The target is a thioesterase domain-containing protein from Streptomycetaceae, possibly a single domain of it: MGDRPVLGVEETRLLLAEYLPGEKGLDVVEVSADGLVLTVCPSRLPVRPGGTVSGPALFAFADVAGYVAVSAYLGATPSATLTSSSISFLEAVEPGELRARVRAERIGRRTGVFTARVEDGPGRTVALATLHFAFPGSRRRAP

The starting binder is a nanobody, numbered sequentially along its chain: QVQLVESGGGLVQPGRSLRLSCAASGYRLSIASRAWYRQAPGKQRELVASINVFGGPEYADSVKGRFTISRDNGKNTVYLQMNSLKPEDTAVYYCNVLHSTYWGQGTQVTVSS

Predicted structure:
């Protein structure tokens, strides 16, 4: 089937704190065979004048979640670089807690493809991203 | 290794502008929150501005309306546009990954006639 994370929630939380020190309002709430779930407090996301969360903020959230997921799937690797991405904005997003559910679609020796599904409080998908990472120079932990 | 390099400091007259840059290398997540701090002679280092991972800025009251922090994630670089400079802005300006031990070496800004 697909790859699965090698870190648990607590190990992943420690890595998040190490690589994004001082970022408040982010929490790793699940790391399982179904991937990683990251939440963000609504106060951290820029809001447009019309009262909805901005597209760039939604993308940044998906990107952060992807990076955290790479760490959970590969262990404490020292670097990963986003090389390509796409995002679809499916719904206007009112301020509120958001979840990003991230799964590895393929993990190779030097690259990985991940999907991030951004969900609102009731669980509706509001954005969907595909994220391509390169893993330069580091050996990853095999599942 | 994380490395932060500031540039853009100098000597300017009051009322003029400067733009500081902070380039980062060795950091896995190029969009990590960044901050500018400053330290004037005989004073403690103080936070001037920060920008979070999502692009949300925060400013010290003393610089609001005059300074603008921004980021270019493609270049892993954070900027501080400093307008309407005053002698009180004279300090060494340091770039920092917010709440971390990663600091640049600093760039001197001197505002005097």

Every structure and outcome here reflects how a predictive model sees the interface, and none comes from an experiment.

Q: How does F54M/L98N compare with the starting design, the first reference?

A: This candidate is less likely to bind, by the model. The binder's Phe54, in CDR2, sits against target Val40, Arg44, Leu45, Pro46, Ala60 and Phe61, while its Leu98, in CDR3, only grazes target Pro21 and Gly22. The candidate cannot be placed reliably. Losing the ring from that largely nonpolar pocket is a plausible cause, but the two mutations are not separated.

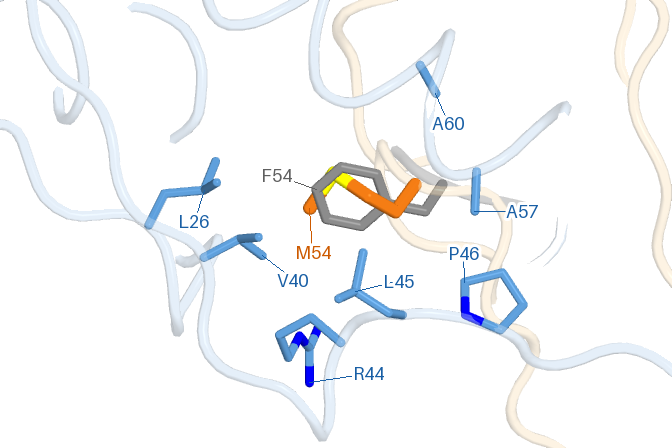
F54M near target Val40, Leu45 and Ala60, with the old side chain gray, the new one orange and target residues blue. Here and below, any dashes link polar atoms that lie close in one sampled model; some don't hold up in repeat predictions, and the text doesn't count them.

Q: What does S100D do in CDR3?

A: Predicted binding is about the same, so the reference stays. Ser100 rests on target Pro21, whereas aspartate makes no lasting contact. A backbone hydrogen bond from binder Ser33 to target Glu23 also goes, which suggests that neither contact carries much weight.

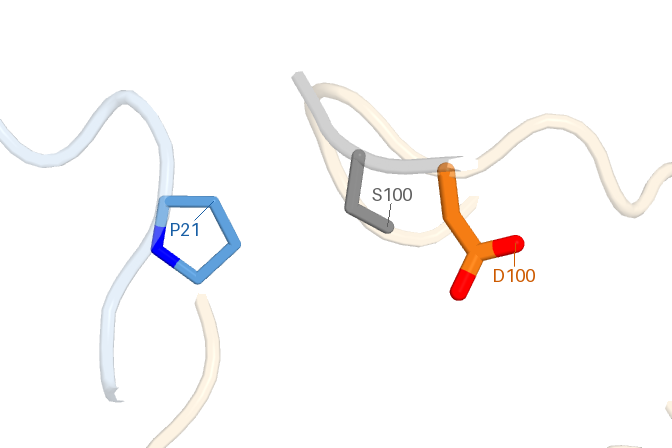
S100D beside target Pro21.

Q: What about S30R, in CDR1?

A: It is predicted to bind more tightly and becomes the reference. Ser30 has no stable partner, but the long, positive arginine reaches target Asp63 and forms a salt bridge. That pairing probably outweighs the loss of the backbone hydrogen bond between binder Ser33 and target Glu23.

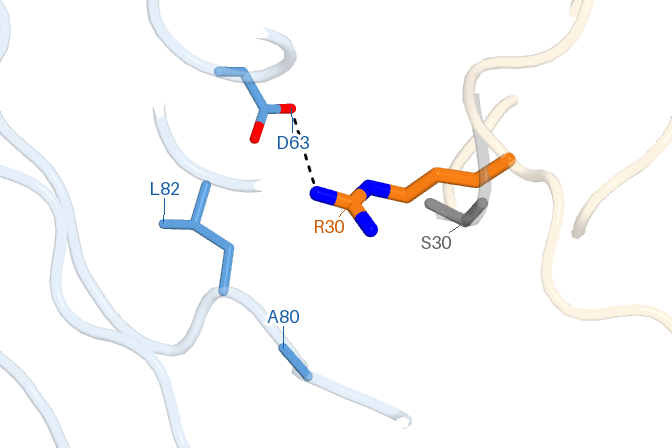
S30R with target Asp63, Ala80 and Leu82.

Q: How does F54L fare?

A: Weaker binding is predicted, and the mutation is dropped. In the reference, Phe54 touches target Leu26, Val40, Arg44, Leu45, Ala60 and Phe61. Leucine keeps Arg44, Ala60 and Phe61 and adds Pro46, but loses the other three. It is still hydrophobic, yet seems too small to fill the pocket as the ring does.

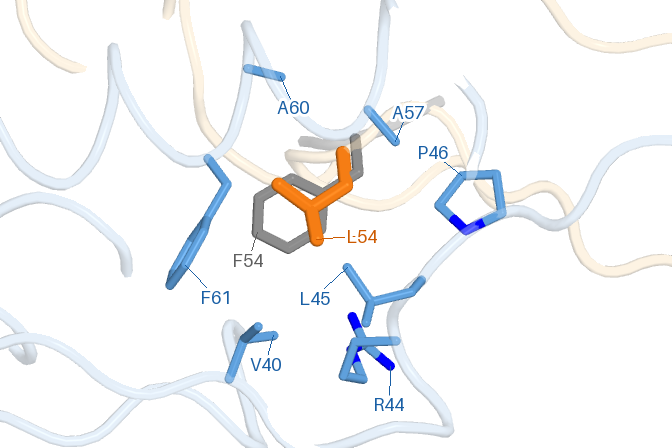
F54L among target Val40, Arg44, Leu45, Pro46, Ala60 and Phe61.

Q: What happens next door with G55R?

A: By the model, the candidate is much less likely to bind, and it is set aside. Gly55 only brushes target Pro46, and with arginine there no convincing complex emerges. Glycine may allow a backbone shape or a close approach that a side chain prevents, though the contacts cannot confirm this.

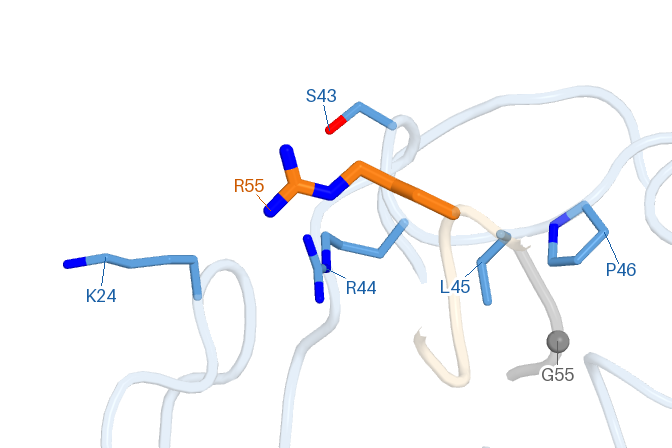
G55R laid onto the earlier design's pose, near target Ser43, Arg44 and Pro46.

Q: How does the CDR1 pair R30L/A32K compare?

A: The model rates it less likely to bind, so neither mutation is kept. Leucine cannot reproduce Arg30's salt bridge with target Asp63, and lysine puts a long, charged chain where Ala32 just meets the nonpolar target Leu20. Either could account for the candidate's uncertain placement.

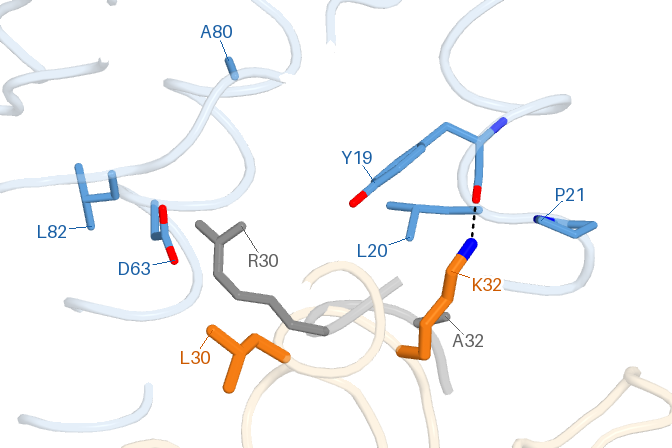
R30L/A32K near target Tyr19, Leu20, Pro21 and Asp63.

Q: What follows from H99R?

A: This CDR3 candidate is predicted to bind more weakly, leaving the reference unchanged. Like His99, arginine lies against target Pro21 and Gly22, and it adds a hydrogen bond to the Pro21 backbone. It also brings a positive charge close to target Lys24, and the repulsion may cost more than the new bond gives.

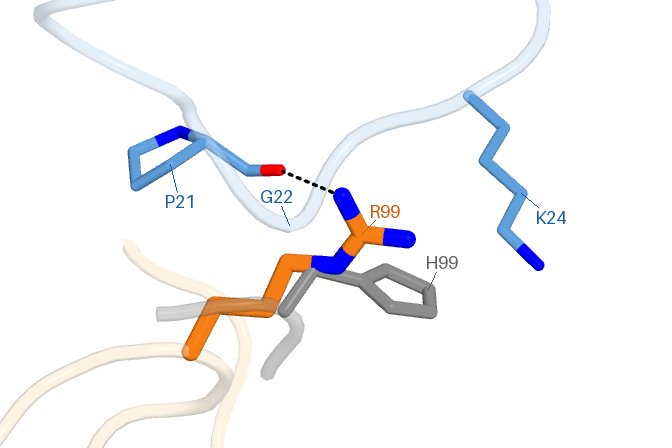
H99R with target Pro21, Gly22 and Lys24.

Q: What is the effect of F54R/G55D?

A: Binding becomes far less likely, by the model, and the pair is discarded. No dependable pose is found. Arginine puts a charge in place of the ring that fills the mostly hydrophobic pocket, and aspartate replaces the glycine beside target Pro46. Both changes could contribute.

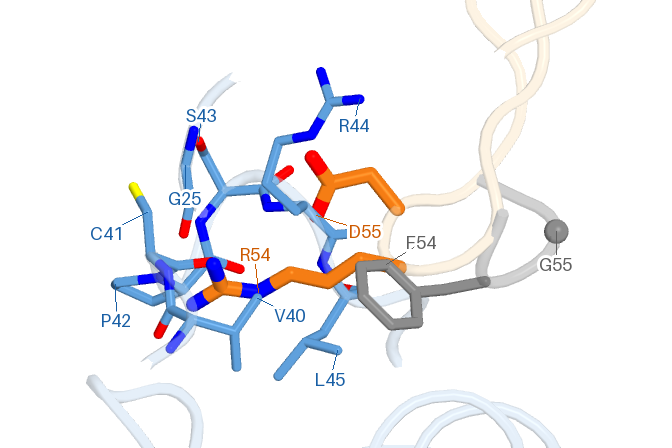
F54R/G55D overlaid on the earlier design's pose, near target Val40, Ser43, Arg44 and Leu45.

Q: How does R30P turn out?

A: The model considers it less likely to bind, and Arg30 stays. Proline has no charge to offer target Asp63 and restricts the CDR1 backbone. The binder's position becomes uncertain, so the lost salt bridge cannot be told apart from a change in loop shape.

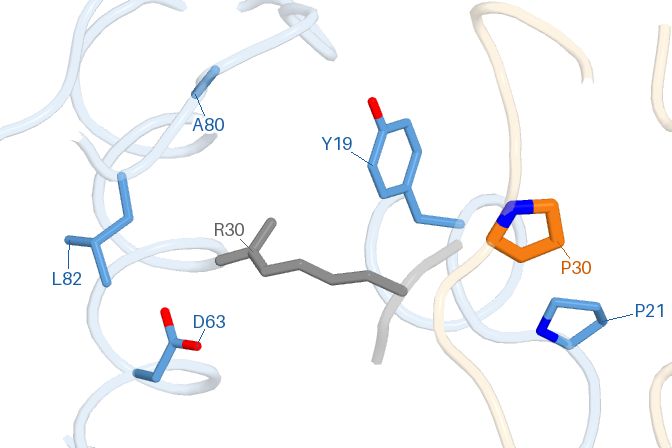
R30P laid onto the earlier design's pose, near target Asp63, Ala80 and Leu82.

Q: And N52D/F54R, both in CDR2?

A: This candidate is much less likely to bind, by the model, and is not carried forward. Asn52 hydrogen-bonds to the backbone of target Arg44, and aspartate lacks its amide donor. Arginine again replaces the pocket-filling Phe54. With two mutations and no trustworthy pose, the share of each is unknown.

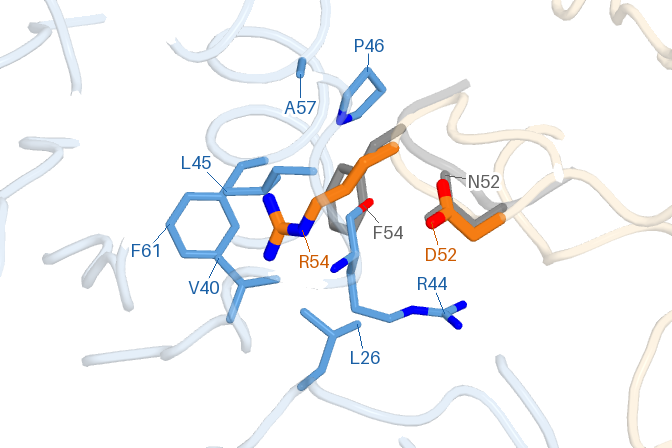
N52D/F54R overlaid on the earlier design's pose, near target Leu26, Val40, Arg44 and Phe61.

Q: What does I31F change?

A: Tighter binding is predicted, making this the new reference. Ile31, in CDR1, lies on target Leu20, Val64 and Tyr67. Phenylalanine keeps all three and extends to Asp63, so the gain probably comes from covering this largely hydrophobic patch more fully.

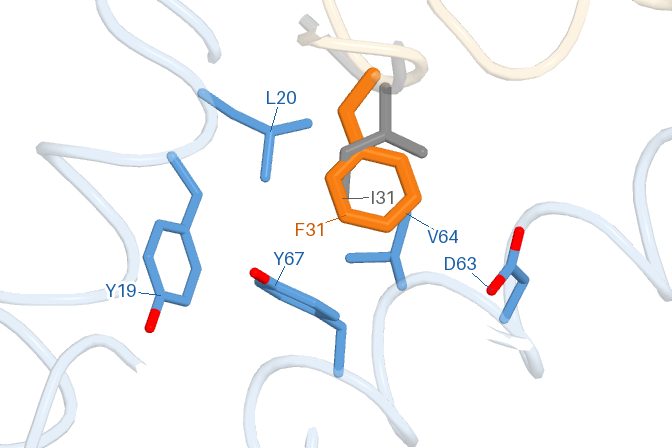
I31F against target Leu20, Asp63, Val64 and Tyr67.

Q: How does G55I do?

A: The model finds it far less likely to bind, and glycine is retained. The light touch on target Pro46 gives way to a complex that cannot be placed with confidence. Since a nonpolar replacement fares as poorly as a charged one, the likely requirement is glycine's small size or backbone freedom.

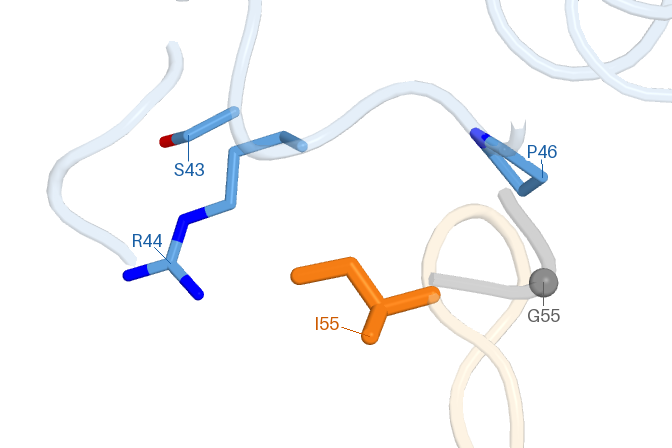
G55I near target Ser43, Arg44 and Pro46.

Q: What comes of F54V?

A: It is predicted to bind more weakly, so the reference stands. Valine still meets target Leu45, Ala60 and Phe61, but misses Leu26, Val40 and Arg44. Binder Asn52 gains some contact with target Arg44, apparently too little to compensate. As with leucine, the pocket seems underfilled.

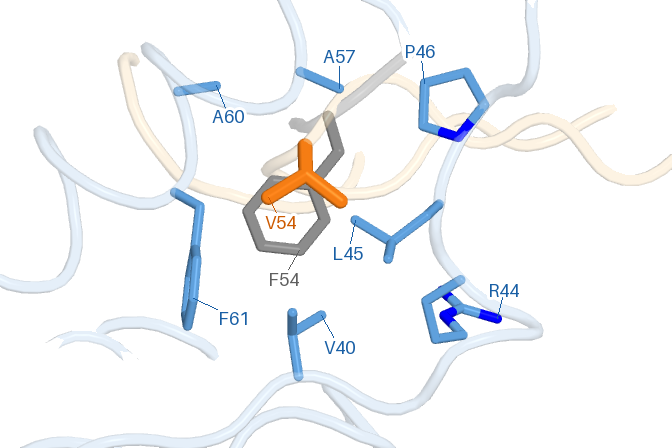
F54V among target Val40, Arg44, Leu45, Ala60 and Phe61.

Q: What about G56L, further along CDR2?

A: This candidate is predicted to bind much more tightly and takes over as the reference. Gly56 only skims target Arg44 and Pro46, whereas leucine settles against both. The proline ring and the hydrocarbon stretch of the arginine plausibly offer a nonpolar surface that glycine leaves unused. Neighboring glycines can thus play very different roles.

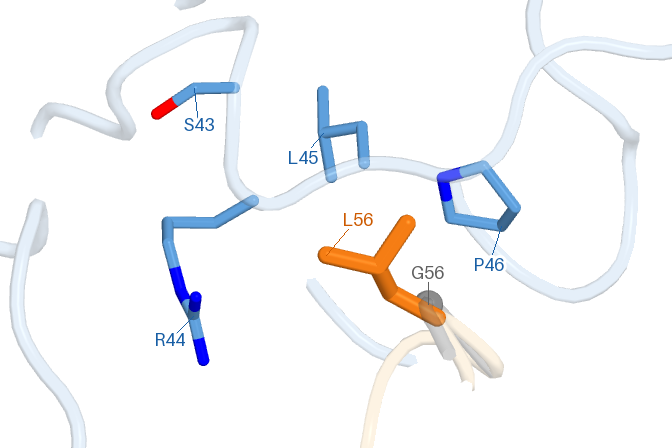
G56L beside target Arg44 and Pro46.

Q: How does F31V compare?

A: Much weaker binding is predicted, and Phe31 remains. Valine keeps target Leu20 and Val64 but no longer reaches Asp63 or Tyr67. Elsewhere, binder Ser33 gains a hydrogen bond to target Glu23, and binder His99 loses contact with target Pro21. Valine is probably too short to span the patch.

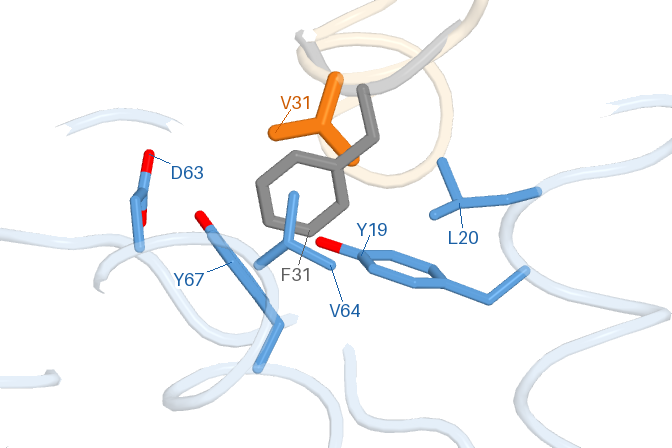
F31V with target Leu20, Asp63, Val64 and Tyr67.

Q: What does N52E do?

A: It is predicted to bind far more weakly and is dropped. Asn52 hydrogen-bonds to target Glu23 and the Arg44 backbone, and glutamate trades both bonds for a salt bridge with Arg44. CDR1 gains contacts with target Glu18, Tyr19 and Tyr67, but binder Val53 leaves target Val64, and binder Leu56 leaves target Arg44 and Pro46. The longer, negative side chain, perhaps repelled by Glu23, seems to unseat CDR2.

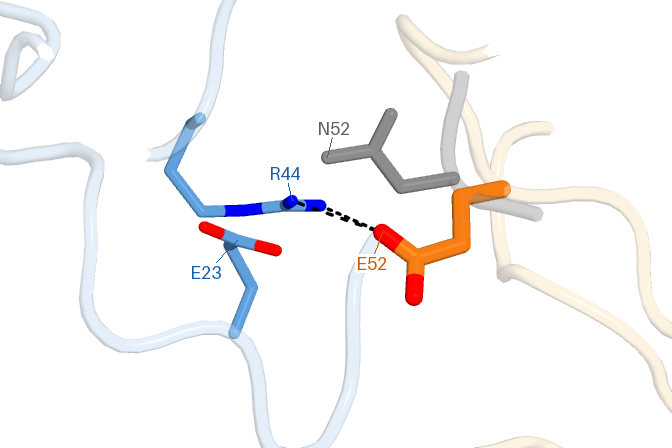
N52E with target Glu23 and Arg44.

Q: How does Y27T/F31L fare in CDR1?

A: The pair is predicted to bind more tightly and becomes the reference. Tyr27 rests on target Ser79, while threonine only grazes target Thr81. Leu31 gives up phenylalanine's contact with target Asp63 but keeps Leu20, Val64 and, unlike valine, Tyr67. Binder Leu29 also gains contact with target Pro21. The loop may sit more comfortably, but the contacts do not clearly explain the gain, and neither mutation can be credited alone.

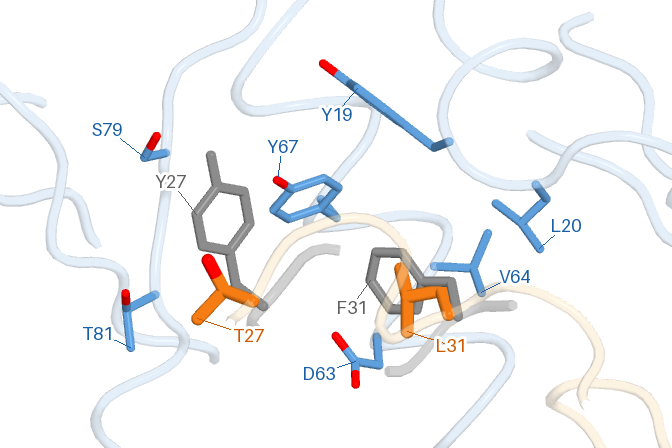
Y27T/F31L near target Leu20, Val64, Tyr67, Ser79 and Thr81.

That last candidate is the best overall. It carries Y27T/S30R/I31L/G56L relative to the start, is predicted to bind much more tightly, and has a confidently modelled interface.

Its sequence is: QVQLVESGGGLVQPGRSLRLSCAASGTRLRLASRAWYRQAPGKQRELVASINVFGLPEYADSVKGRFTISRDNGKNTVYLQMNSLKPEDTAVYYCNVLHSTYWGQGTQVTVSS

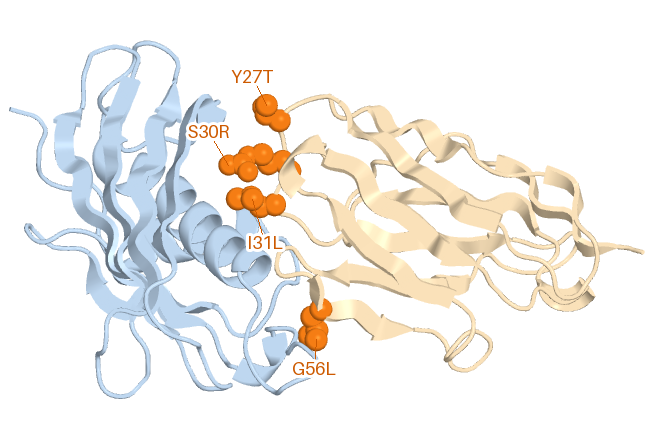
The final complex, with the target pale blue, the binder pale orange and side chains that differ from the start as orange spheres.

For this target, the predictions favor hydrophobic side chains at three binder positions. Phenylalanine at 54 fills the pocket around target Leu26, Val40, Leu45, Ala60 and Phe61, and leucine at 56 covers target Arg44 and Pro46. Position 31 suits a residue long enough to span target Leu20, Val64 and Tyr67, such as phenylalanine or, alongside Thr27, leucine. They also favor arginine at 30 to pair with target Asp63, asparagine at 52 to hydrogen-bond with target Glu23 and the Arg44 backbone, and glycine at 55. Binder Leu29, Ser33, Val53 and His99 supply further contacts, as does a salt bridge from binder Glu58 to target Arg44.

The predictions argue against smaller or charged residues at 54, replacing Gly55, valine at 31, proline at 30, an acid at 52, and arginine at 99 near target Lys24. A new hydrogen bond or salt bridge appears worthwhile only when it preserves the surrounding packing and keeps like charges apart.